The target is a UPF0033 domain-containing protein from Rhodospirillales, possibly a single domain of it: MTFVKTKLMIERMEPGKVLEVRLCGAEPLENVPRSIVEMGHRIVSCTAEVPNGAADASHVLVIEKSR

The starting binder is an antibody Fv, with heavy-chain and light-chain variable domains: VH: EVQLVESGGGLVQPGGSLRLSCAASGFTLSRYEMNWVRQAPGKGLEWVSYIGNDGSSTYYADSVKGRFTISRDNAKNSLYLQMNSLRAEDTAVYYCARFTLIIEADDYVLRLHYWGQGTLVTVSS VL: DIVMTQSPLSLPVTPGEPASISCRSSQSLELGDGLYDLDWYLQKPGQSPQLLIYLASNRKSGVPDRFSGSGSGTDFTLKISRVEAEDVGVYYCMQNKGLLTFGQGTRLEIK

Backbone model:
Amino acid sequence: MTFVKTKLMIERMEPGKVLEVRLCGAEPLENVPRSIVEMGHRIVSCTAEVPNGAADASHVLVIEKSR
Amino acid sequence: EVQLVESGGGLVQPGGSLRLSCAASGFTLSRYEMNWVRQAPGKGLEWVSYIGNDGSSTYYADSVKGRFTISRDNAKNSLYLQMNSLRAEDTAVYYCARFTLIIEADDYVLRLHYWGQGTLVTVSS
Amino acid sequence: DIVMTQSPLSLPVTPGEPASISCRSSQSLELGDGLYDLDWYLQKPGQSPQLLIYLASNRKSGVPDRFSGSGSGTDFTLKISRVEAEDVGVYYCMQNKGLLTFGQGTRLEIK
Repeated sequence: MTFVKTKLMIERMEPGKVLEVRLCGAEPLENVPRSIVEMGHRIVSCTAEVPNGAADASHVLVIEKSR
Repeated sequence: EVQLVESGGGLVQPGGSLRLSCAASGFTLSRYEMNWVRQAPGKGLEWVSYIGNDGSSTYYADSVKGRFTISRDNAKNSLYLQMNSLRAEDTAVYYCARFTLIIEADDYVLRLHYWGQGTLVTVSS
Repeated sequence: DIVMTQSPLSLPVTPGEPASISCRSSQSLELGDGLYDLDWYLQKPGQSPQLLIYLASNRKSGVPDRFSGSGSGTDFTLKISRVEAEDVGVYYCMQNKGLLTFGQGTRLEIK
């Protein structure tokens, strides 16, 4: 699942580095950003790939590793 | 389509200054970390400088520290390298580059790499 | 900083023979889940560097299958099973787990 992969990778990253994650569906769009913030990392942006698309369509999440 | 276009290179005397620009299109530059990389004629690739996504973190190779300044202009979607106190060993093709780890929705992981064609800086009397 | 060390630095090869290039890093390049932050580039004469292999073992689309990457931790290898004339150039390993660094380059030449 995308959050597990994201967690594994961001834990190994140097502070300040950026990771991009593509998310589709209502559950990942709600859960992944929330879980990343709970881990203490920063959400740089979360934007729809296609403007004016469905709310649960593909989004690009950009995360910065903190601490 | 992602593109990075470097400009501002040219001939300059030792001790002079030059400002390189990198125009980004196809992505929002301010969301990503960026690098300058150079290659002297007949030599290998050398990392020069790094700027974090919000501009608050900057790092420099020891060979340029104190002389070069990396910056970004979000309104112009552009990256810059101010080069002062230039020396003959700074002669190189300069590239701006983005390297980003991506996790796709199906958990496939890839590395995106973008760099331009470079801009030549020649430091000579 | 993570130091990248390539060997050999010069690699003369007879066409049709295999070639192997080593890259060592001063720190582990592990990203988790069997992935390593190690890319291989080829710079052909007069051209910009072109990506061959990303994340240690993944061929970029369009790269011939005679190119393969392997390794883990701090030791990585690029192999060419049968060298062709078009493979001439300088090969670089690169990491971006920390601040971006490159190996010194391996110049592959036809002898």

Residues are numbered sequentially along each chain. All structures and binding outcomes here are computed by a model rather than measured.

The site combines a target helix bearing K5, T6, M9 and R12 with a strand running from G16 to R22 and nearby strand residues such as V44 and V62. The heavy-chain CDR-H3 loop lies between helix and strand, pairing its backbone with target E20 and R22. CDR-H1 and CDR-H2 cover the strands, while the light-chain CDR-L1 loop meets the helix. Each trial modifies the working design, the best one so far.

## Trial 1: heavy-chain I102V

Heavy-chain I102, in CDR-H3, lies against target E20, and I102V shortens it by a methyl group. The variant ranks better and becomes the working design. Valine still touches E20, while a few contacts elsewhere disappear, so the contacts do not explain the gain.

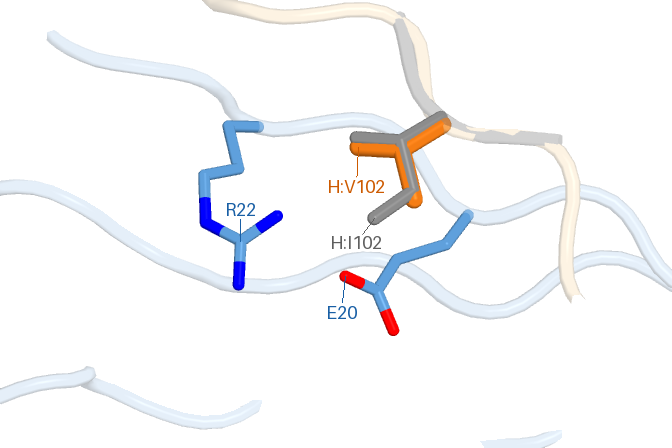
Heavy-chain I102V beside target E20 and R22, with the old side chain gray, the new one orange and target residues blue. Here and below, any dashes link polar atoms that lie close in one sampled model; only those that persist from model to model count as bonds in the text.

## Trial 2: heavy-chain R31L + light-chain G98D

Heavy-chain R31 rests on target V44 and S45, while light-chain G98, in CDR-L3, only grazes target E14 and K17. With R31L + G98D, predicted affinity is about level, and the working design stays. Leucine covers the same residues as arginine, and the aspartate sits against the like-charged E14. Either both changes matter little or their effects cancel.

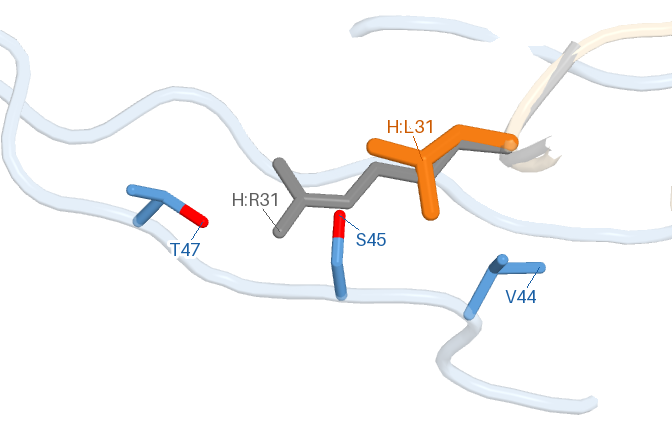
Heavy-chain R31L with target V44, S45 and T47.

## Trial 3: heavy-chain Y32G + light-chain D33W

Heavy-chain Y32 hydrogen-bonds to target E20 and leans on V62; light-chain D33 forms a salt bridge with target K5. Y32G + D33W is predicted to destabilize the complex and is dropped. Glycine makes no lasting contact, and tryptophan trades the salt bridge for packing against target V4, K5 and L8. Either loss could be responsible.

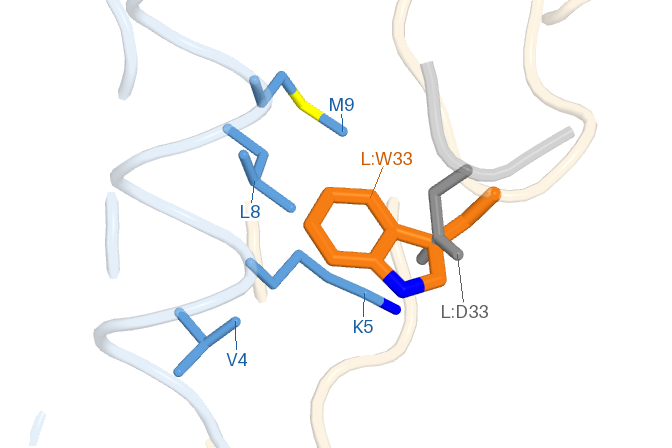
Light-chain D33W with target V4, K5, L8 and M9.

## Trial 4: heavy-chain T100G

T100G removes a heavy-chain CDR-H3 side chain that only brushes target E20. The ranking hardly moves, so threonine stays. Glycine has no steady contact with the target, suggesting that this side chain contributes little.

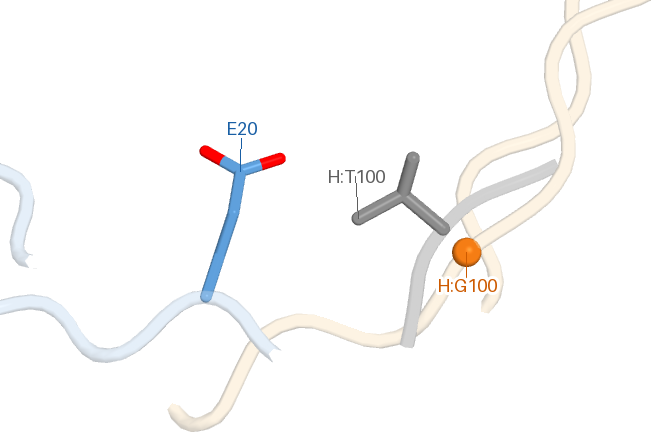
Heavy-chain T100G near target E20.

## Trial 5: heavy-chain Y32N

Y32N puts a small amide in place of the heavy-chain ring that contacts target E20 and V62. Predicted affinity falls sharply, and the change is discarded. Asparagine scarcely reaches E20 and leaves V62 uncovered. Although it can donate hydrogen bonds, it seems too short to do either of tyrosine's jobs.

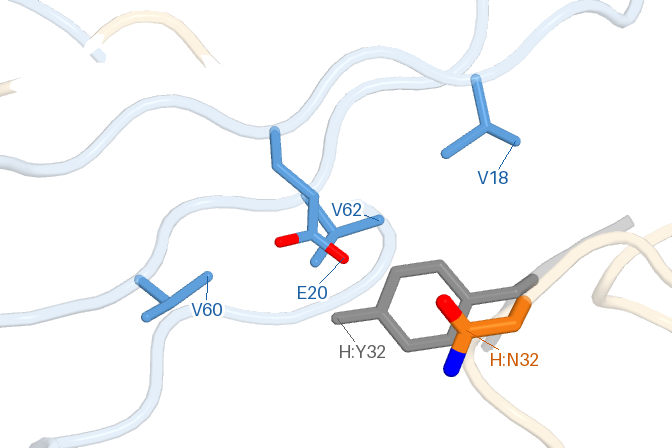
Heavy-chain Y32N with target V18, E20, V60 and V62.

## Trial 6: heavy-chain Y32R

Y32R replaces the same heavy-chain tyrosine, the partner of target E20 and V62, with a long, positive side chain. The variant is expected to be a much weaker binder, so tyrosine remains. Arginine makes a salt bridge with E20 but misses V62, and neighboring heavy-chain E33 loses its hydrogen bond to the target V18 backbone. A matching charge apparently cannot replace a ring that both packs and hydrogen-bonds.

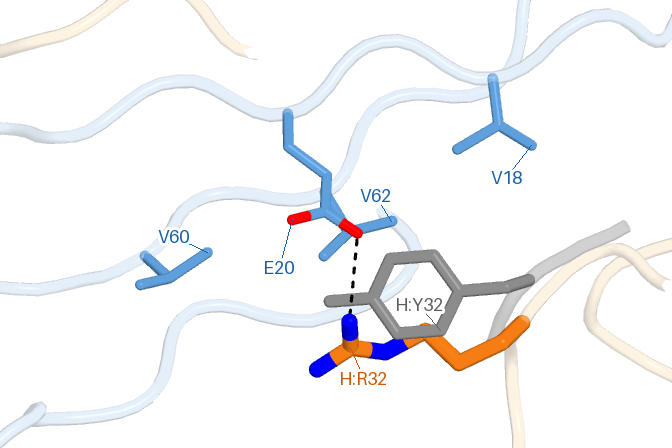
Heavy-chain Y32R with target V18, E20, V60 and V62.

## Trial 7: heavy-chain D107T + light-chain G32Y

Heavy-chain D107, in CDR-H3, hydrogen-bonds to target T2 and touches M1 and K5. Light-chain G32 makes only glancing contact with target R12. D107T + G32Y ranks far worse and is set aside. The model cannot place this binder with confidence, so there are no new contacts to interpret, and neither change can be singled out.

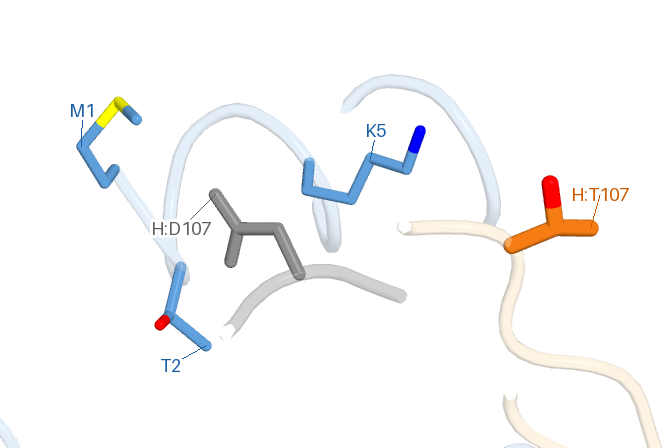
Heavy-chain D107T, overlaid on the working design's pose, with target M1, T2 and K5.

## Trial 8: heavy-chain D107V

D107V, made alone, substitutes a nonpolar side chain for the heavy-chain aspartate beside target M1, T2 and K5. It is predicted to destabilize the complex severely and is not kept. Again the binder's placement is uncertain. Aspartate often suits the start of a helix, especially near a lysine, and both threonine and valine lack its charge, which may explain the two results.

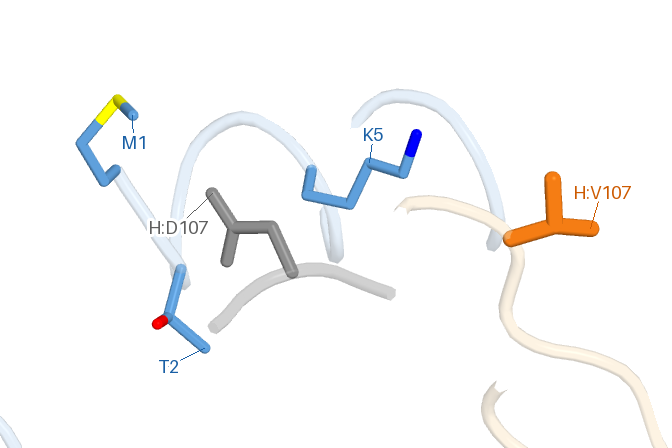
Heavy-chain D107V, overlaid on the working design's pose, with target M1, T2 and K5.

## Trial 9: heavy-chain I103K + A105P

Heavy-chain I103 nestles among target K5, T6, M9, L19 and V21, with its backbone bonded to E20 and R22. Heavy-chain A105 skims target T2, R22 and C24. With I103K + A105P, predicted affinity drops steeply, and both are abandoned. Lysine keeps the backbone bonds but loses L19, while proline meets R22. A charge in this largely nonpolar pocket is probably costly, though proline may also strain the loop.

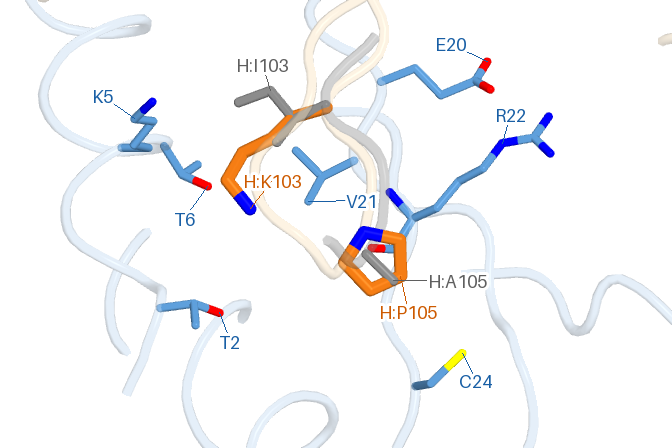
Heavy-chain I103K + A105P with target K5, T6, V21, R22 and their neighbors.

## Trial 10: heavy-chain T100N + E104Y

In the working design, heavy-chain T100 and E104 make only light contact with target E20 and R22, respectively. T100N + E104Y ranks much worse and is not adopted. Asparagine gains a hydrogen bond to E20 and tyrosine lies against R22, but heavy-chain I103 loses target V21 and D107 loses its bond to target T2. Disturbing those neighbors, or removing the negative charge near R22, may outweigh the gains.

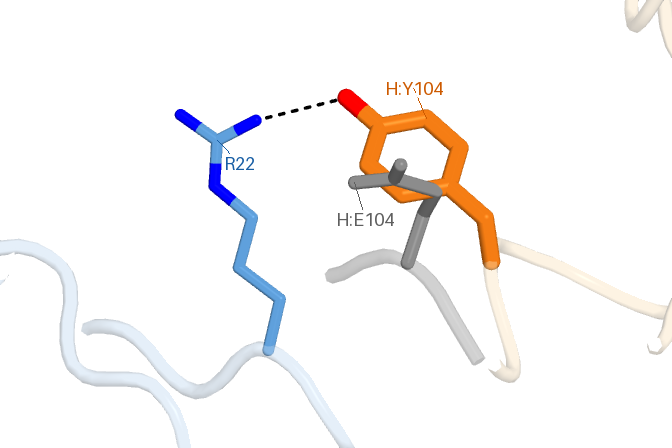
Heavy-chain E104Y beside target R22.

## Trial 11: heavy-chain V102L

V102L enlarges the heavy-chain residue resting on target E20. Predicted affinity is essentially unchanged, and valine is retained. Leucine reaches target V21 and R22 as well, without evident benefit. Since it is the same size as the original isoleucine, size alone cannot explain the preferences here.

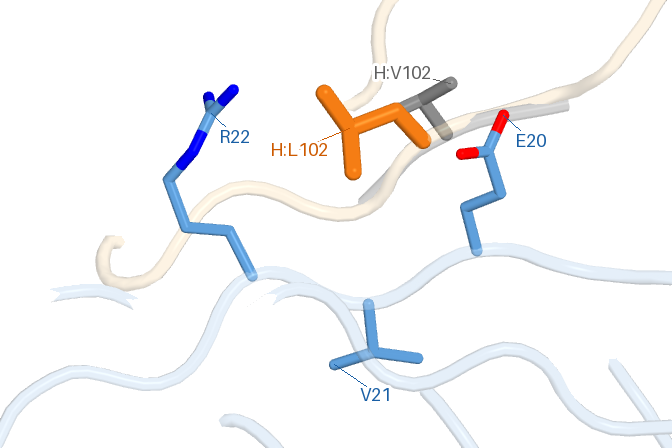
Heavy-chain V102L with target E20, V21 and R22.

## Trial 12: heavy-chain L112Y + light-chain L35F

Heavy-chain L112, in CDR-H3, hardly touches target E20, while light-chain L35 sits against target M9. L112Y + L35F is predicted to stabilize the complex, and both changes enter the working design. Tyrosine adds a hydrogen bond to target R22, and phenylalanine keeps the M9 contact. The new bond and the favorable pairing of an aromatic ring with methionine are both plausible contributors, but neither change is tested alone.

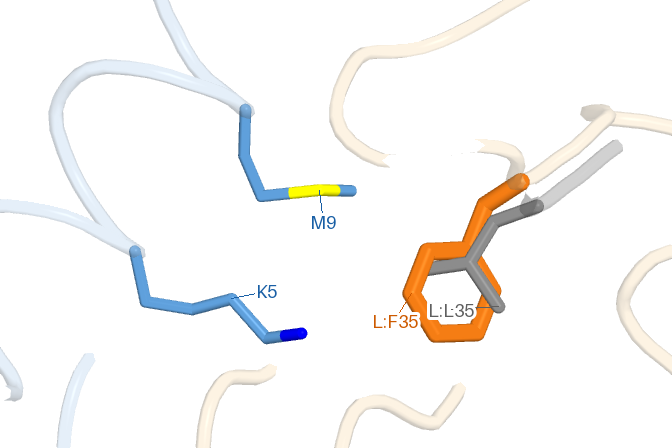
Light-chain L35F with target K5 and M9.

## Trial 13: heavy-chain R98Y

Heavy-chain R98, at the base of CDR-H3, forms a salt bridge with target E20. R98Y is expected to make a weaker binder, so arginine stays. Tyrosine finds no stable target partner, and heavy-chain Y32 slips off target V62. The lost charge pair is the likeliest cause.

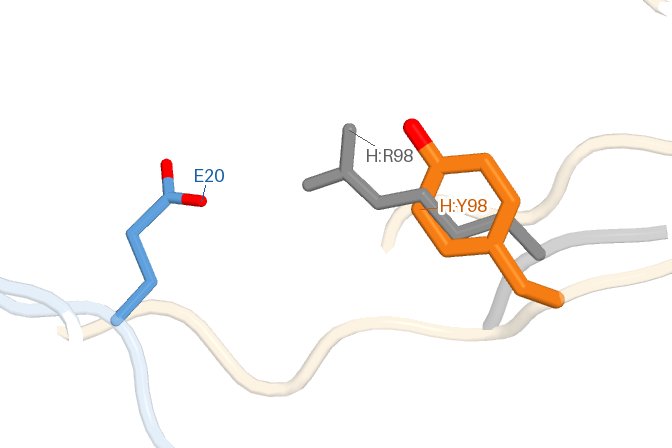
Heavy-chain R98Y near target E20.

## Trial 14: heavy-chain I103E

I103E puts an acid in place of the heavy-chain isoleucine enclosed by target K5, T6, M9, L19 and V21. Predicted affinity falls a long way, and the change is discarded. Glutamate keeps the backbone pairing and adds a hydrogen bond to T6 but, like lysine, loses L19. The pocket seems to favor nonpolar packing over a charge of either sign.

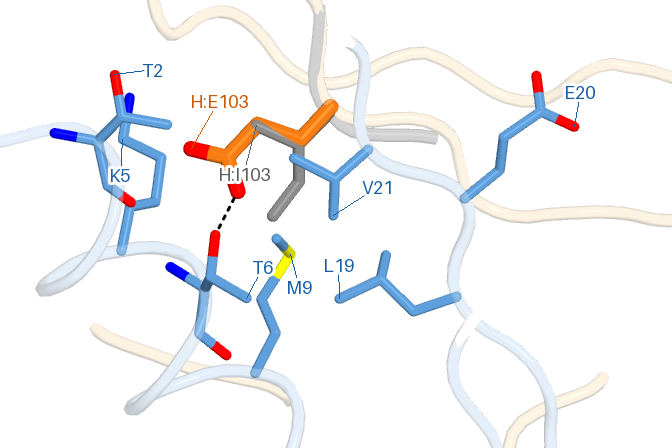
Heavy-chain I103E among target K5, T6, M9, L19 and V21.

## Trial 15: heavy-chain A105T

A105T adds a little bulk where the heavy-chain alanine skims target T2, R22 and C24. The variant ranks about the same, leaving the working design as it is. Threonine settles against target R22, L23 and C24, so there appears to be room here but little to gain from this contact.

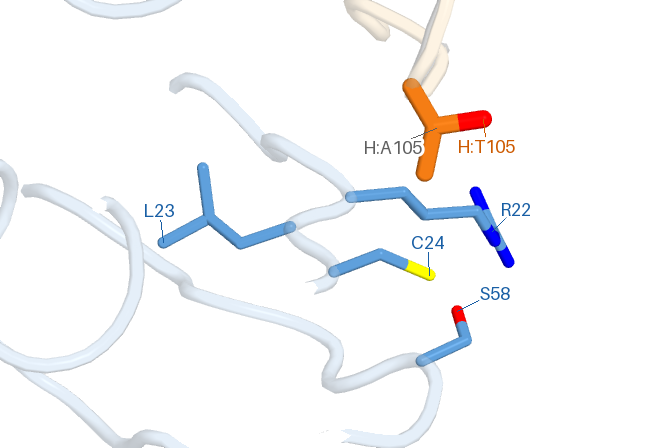
Heavy-chain A105T with target R22, L23, C24 and S58.

## Trial 16: light-chain L31N

Light-chain L31 presses against target M9, and L31N substitutes a polar residue of similar size. The change is predicted to destabilize the complex and is left out. Asparagine only grazes target M9, R12 and M13, suggesting that the methionine is better served by a hydrophobic partner.

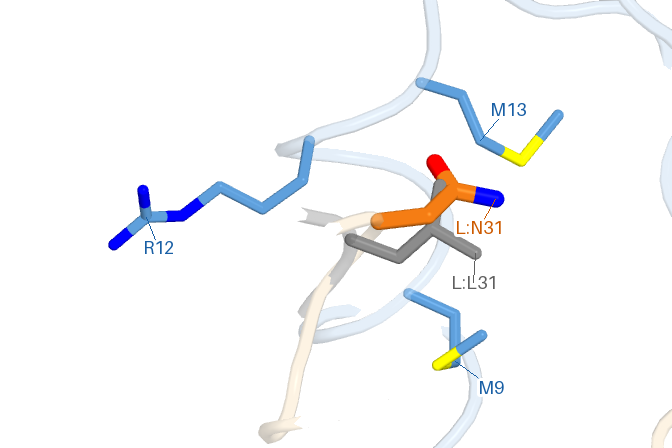
Light-chain L31N with target M9, R12 and M13.

## Trial 17: heavy-chain R31W + light-chain G32P

Heavy-chain R31 lies on target V44 and S45, and light-chain G32 sits loosely by target L8, M9 and R12. R31W + G32P ranks worse and is not carried forward. Tryptophan extends to target T47 and proline packs against all three helix residues, yet light-chain D33 loses its packing on target K5 and L8. Proline may distort CDR-L1, though the tryptophan could also be responsible.

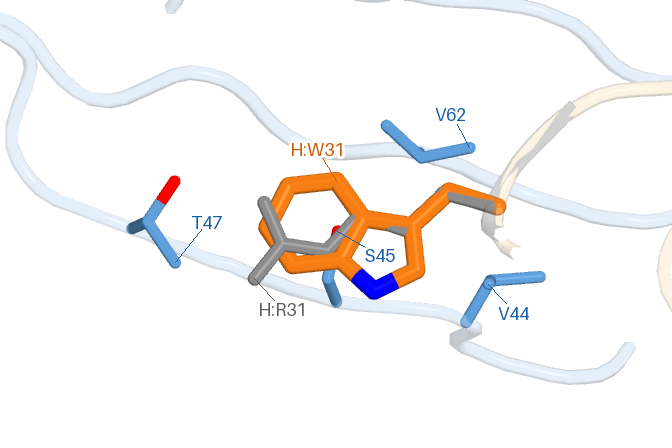
Heavy-chain R31W with target V44, S45, T47 and V62.

## The resulting design

The best design overall carries heavy-chain I102V + L112Y and light-chain L35F. It ranks better than the start, and its interface is predicted with confidence.

Its sequence is: VH: EVQLVESGGGLVQPGGSLRLSCAASGFTLSRYEMNWVRQAPGKGLEWVSYIGNDGSSTYYADSVKGRFTISRDNAKNSLYLQMNSLRAEDTAVYYCARFTLVIEADDYVLRYHYWGQGTLVTVSS VL: DIVMTQSPLSLPVTPGEPASISCRSSQSLELGDGFYDLDWYLQKPGQSPQLLIYLASNRKSGVPDRFSGSGSGTDFTLKISRVEAEDVGVYYCMQNKGLLTFGQGTRLEIK

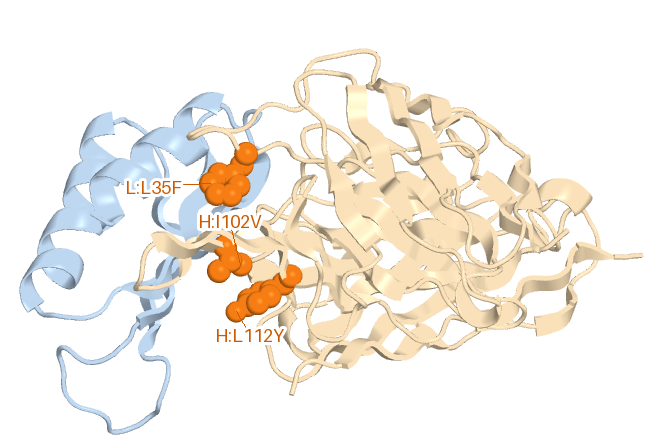
The whole final complex, with the target pale blue, the binder pale orange and the side chains that differ from the start as orange spheres.

## What this target wants

The predictions favor a CDR-H3 that pairs its backbone with target E20 and R22 and places a hydrophobic side chain, heavy-chain I103, between helix and strand. They also favor an aspartate at heavy-chain 107, beside target T2 and K5. Target E20 is best served by heavy-chain R98 as a charge partner and Y32 as a hydrogen-bonding ring that also covers target V62.

Target M9 suits nonpolar partners such as light-chain L31 and F35. The favored design combines F35 with heavy-chain Y112, which reaches target R22, and has valine at heavy-chain 102, where leucine does about as well. It also keeps salt bridges from heavy-chain E33 and E104 to target K17 and R22, and from light-chain E30 and D33 to target R12 and K5, though none is tested in isolation.

Heavy-chain 100 and 105 tolerate the small substitutions tried alone. The predictions argue against charge at heavy-chain 103, against replacing heavy-chain Y32, R98 or D107, and against a polar residue at light-chain 31. Extra contacts alone are a poor guide, especially when they come at the expense of these anchors.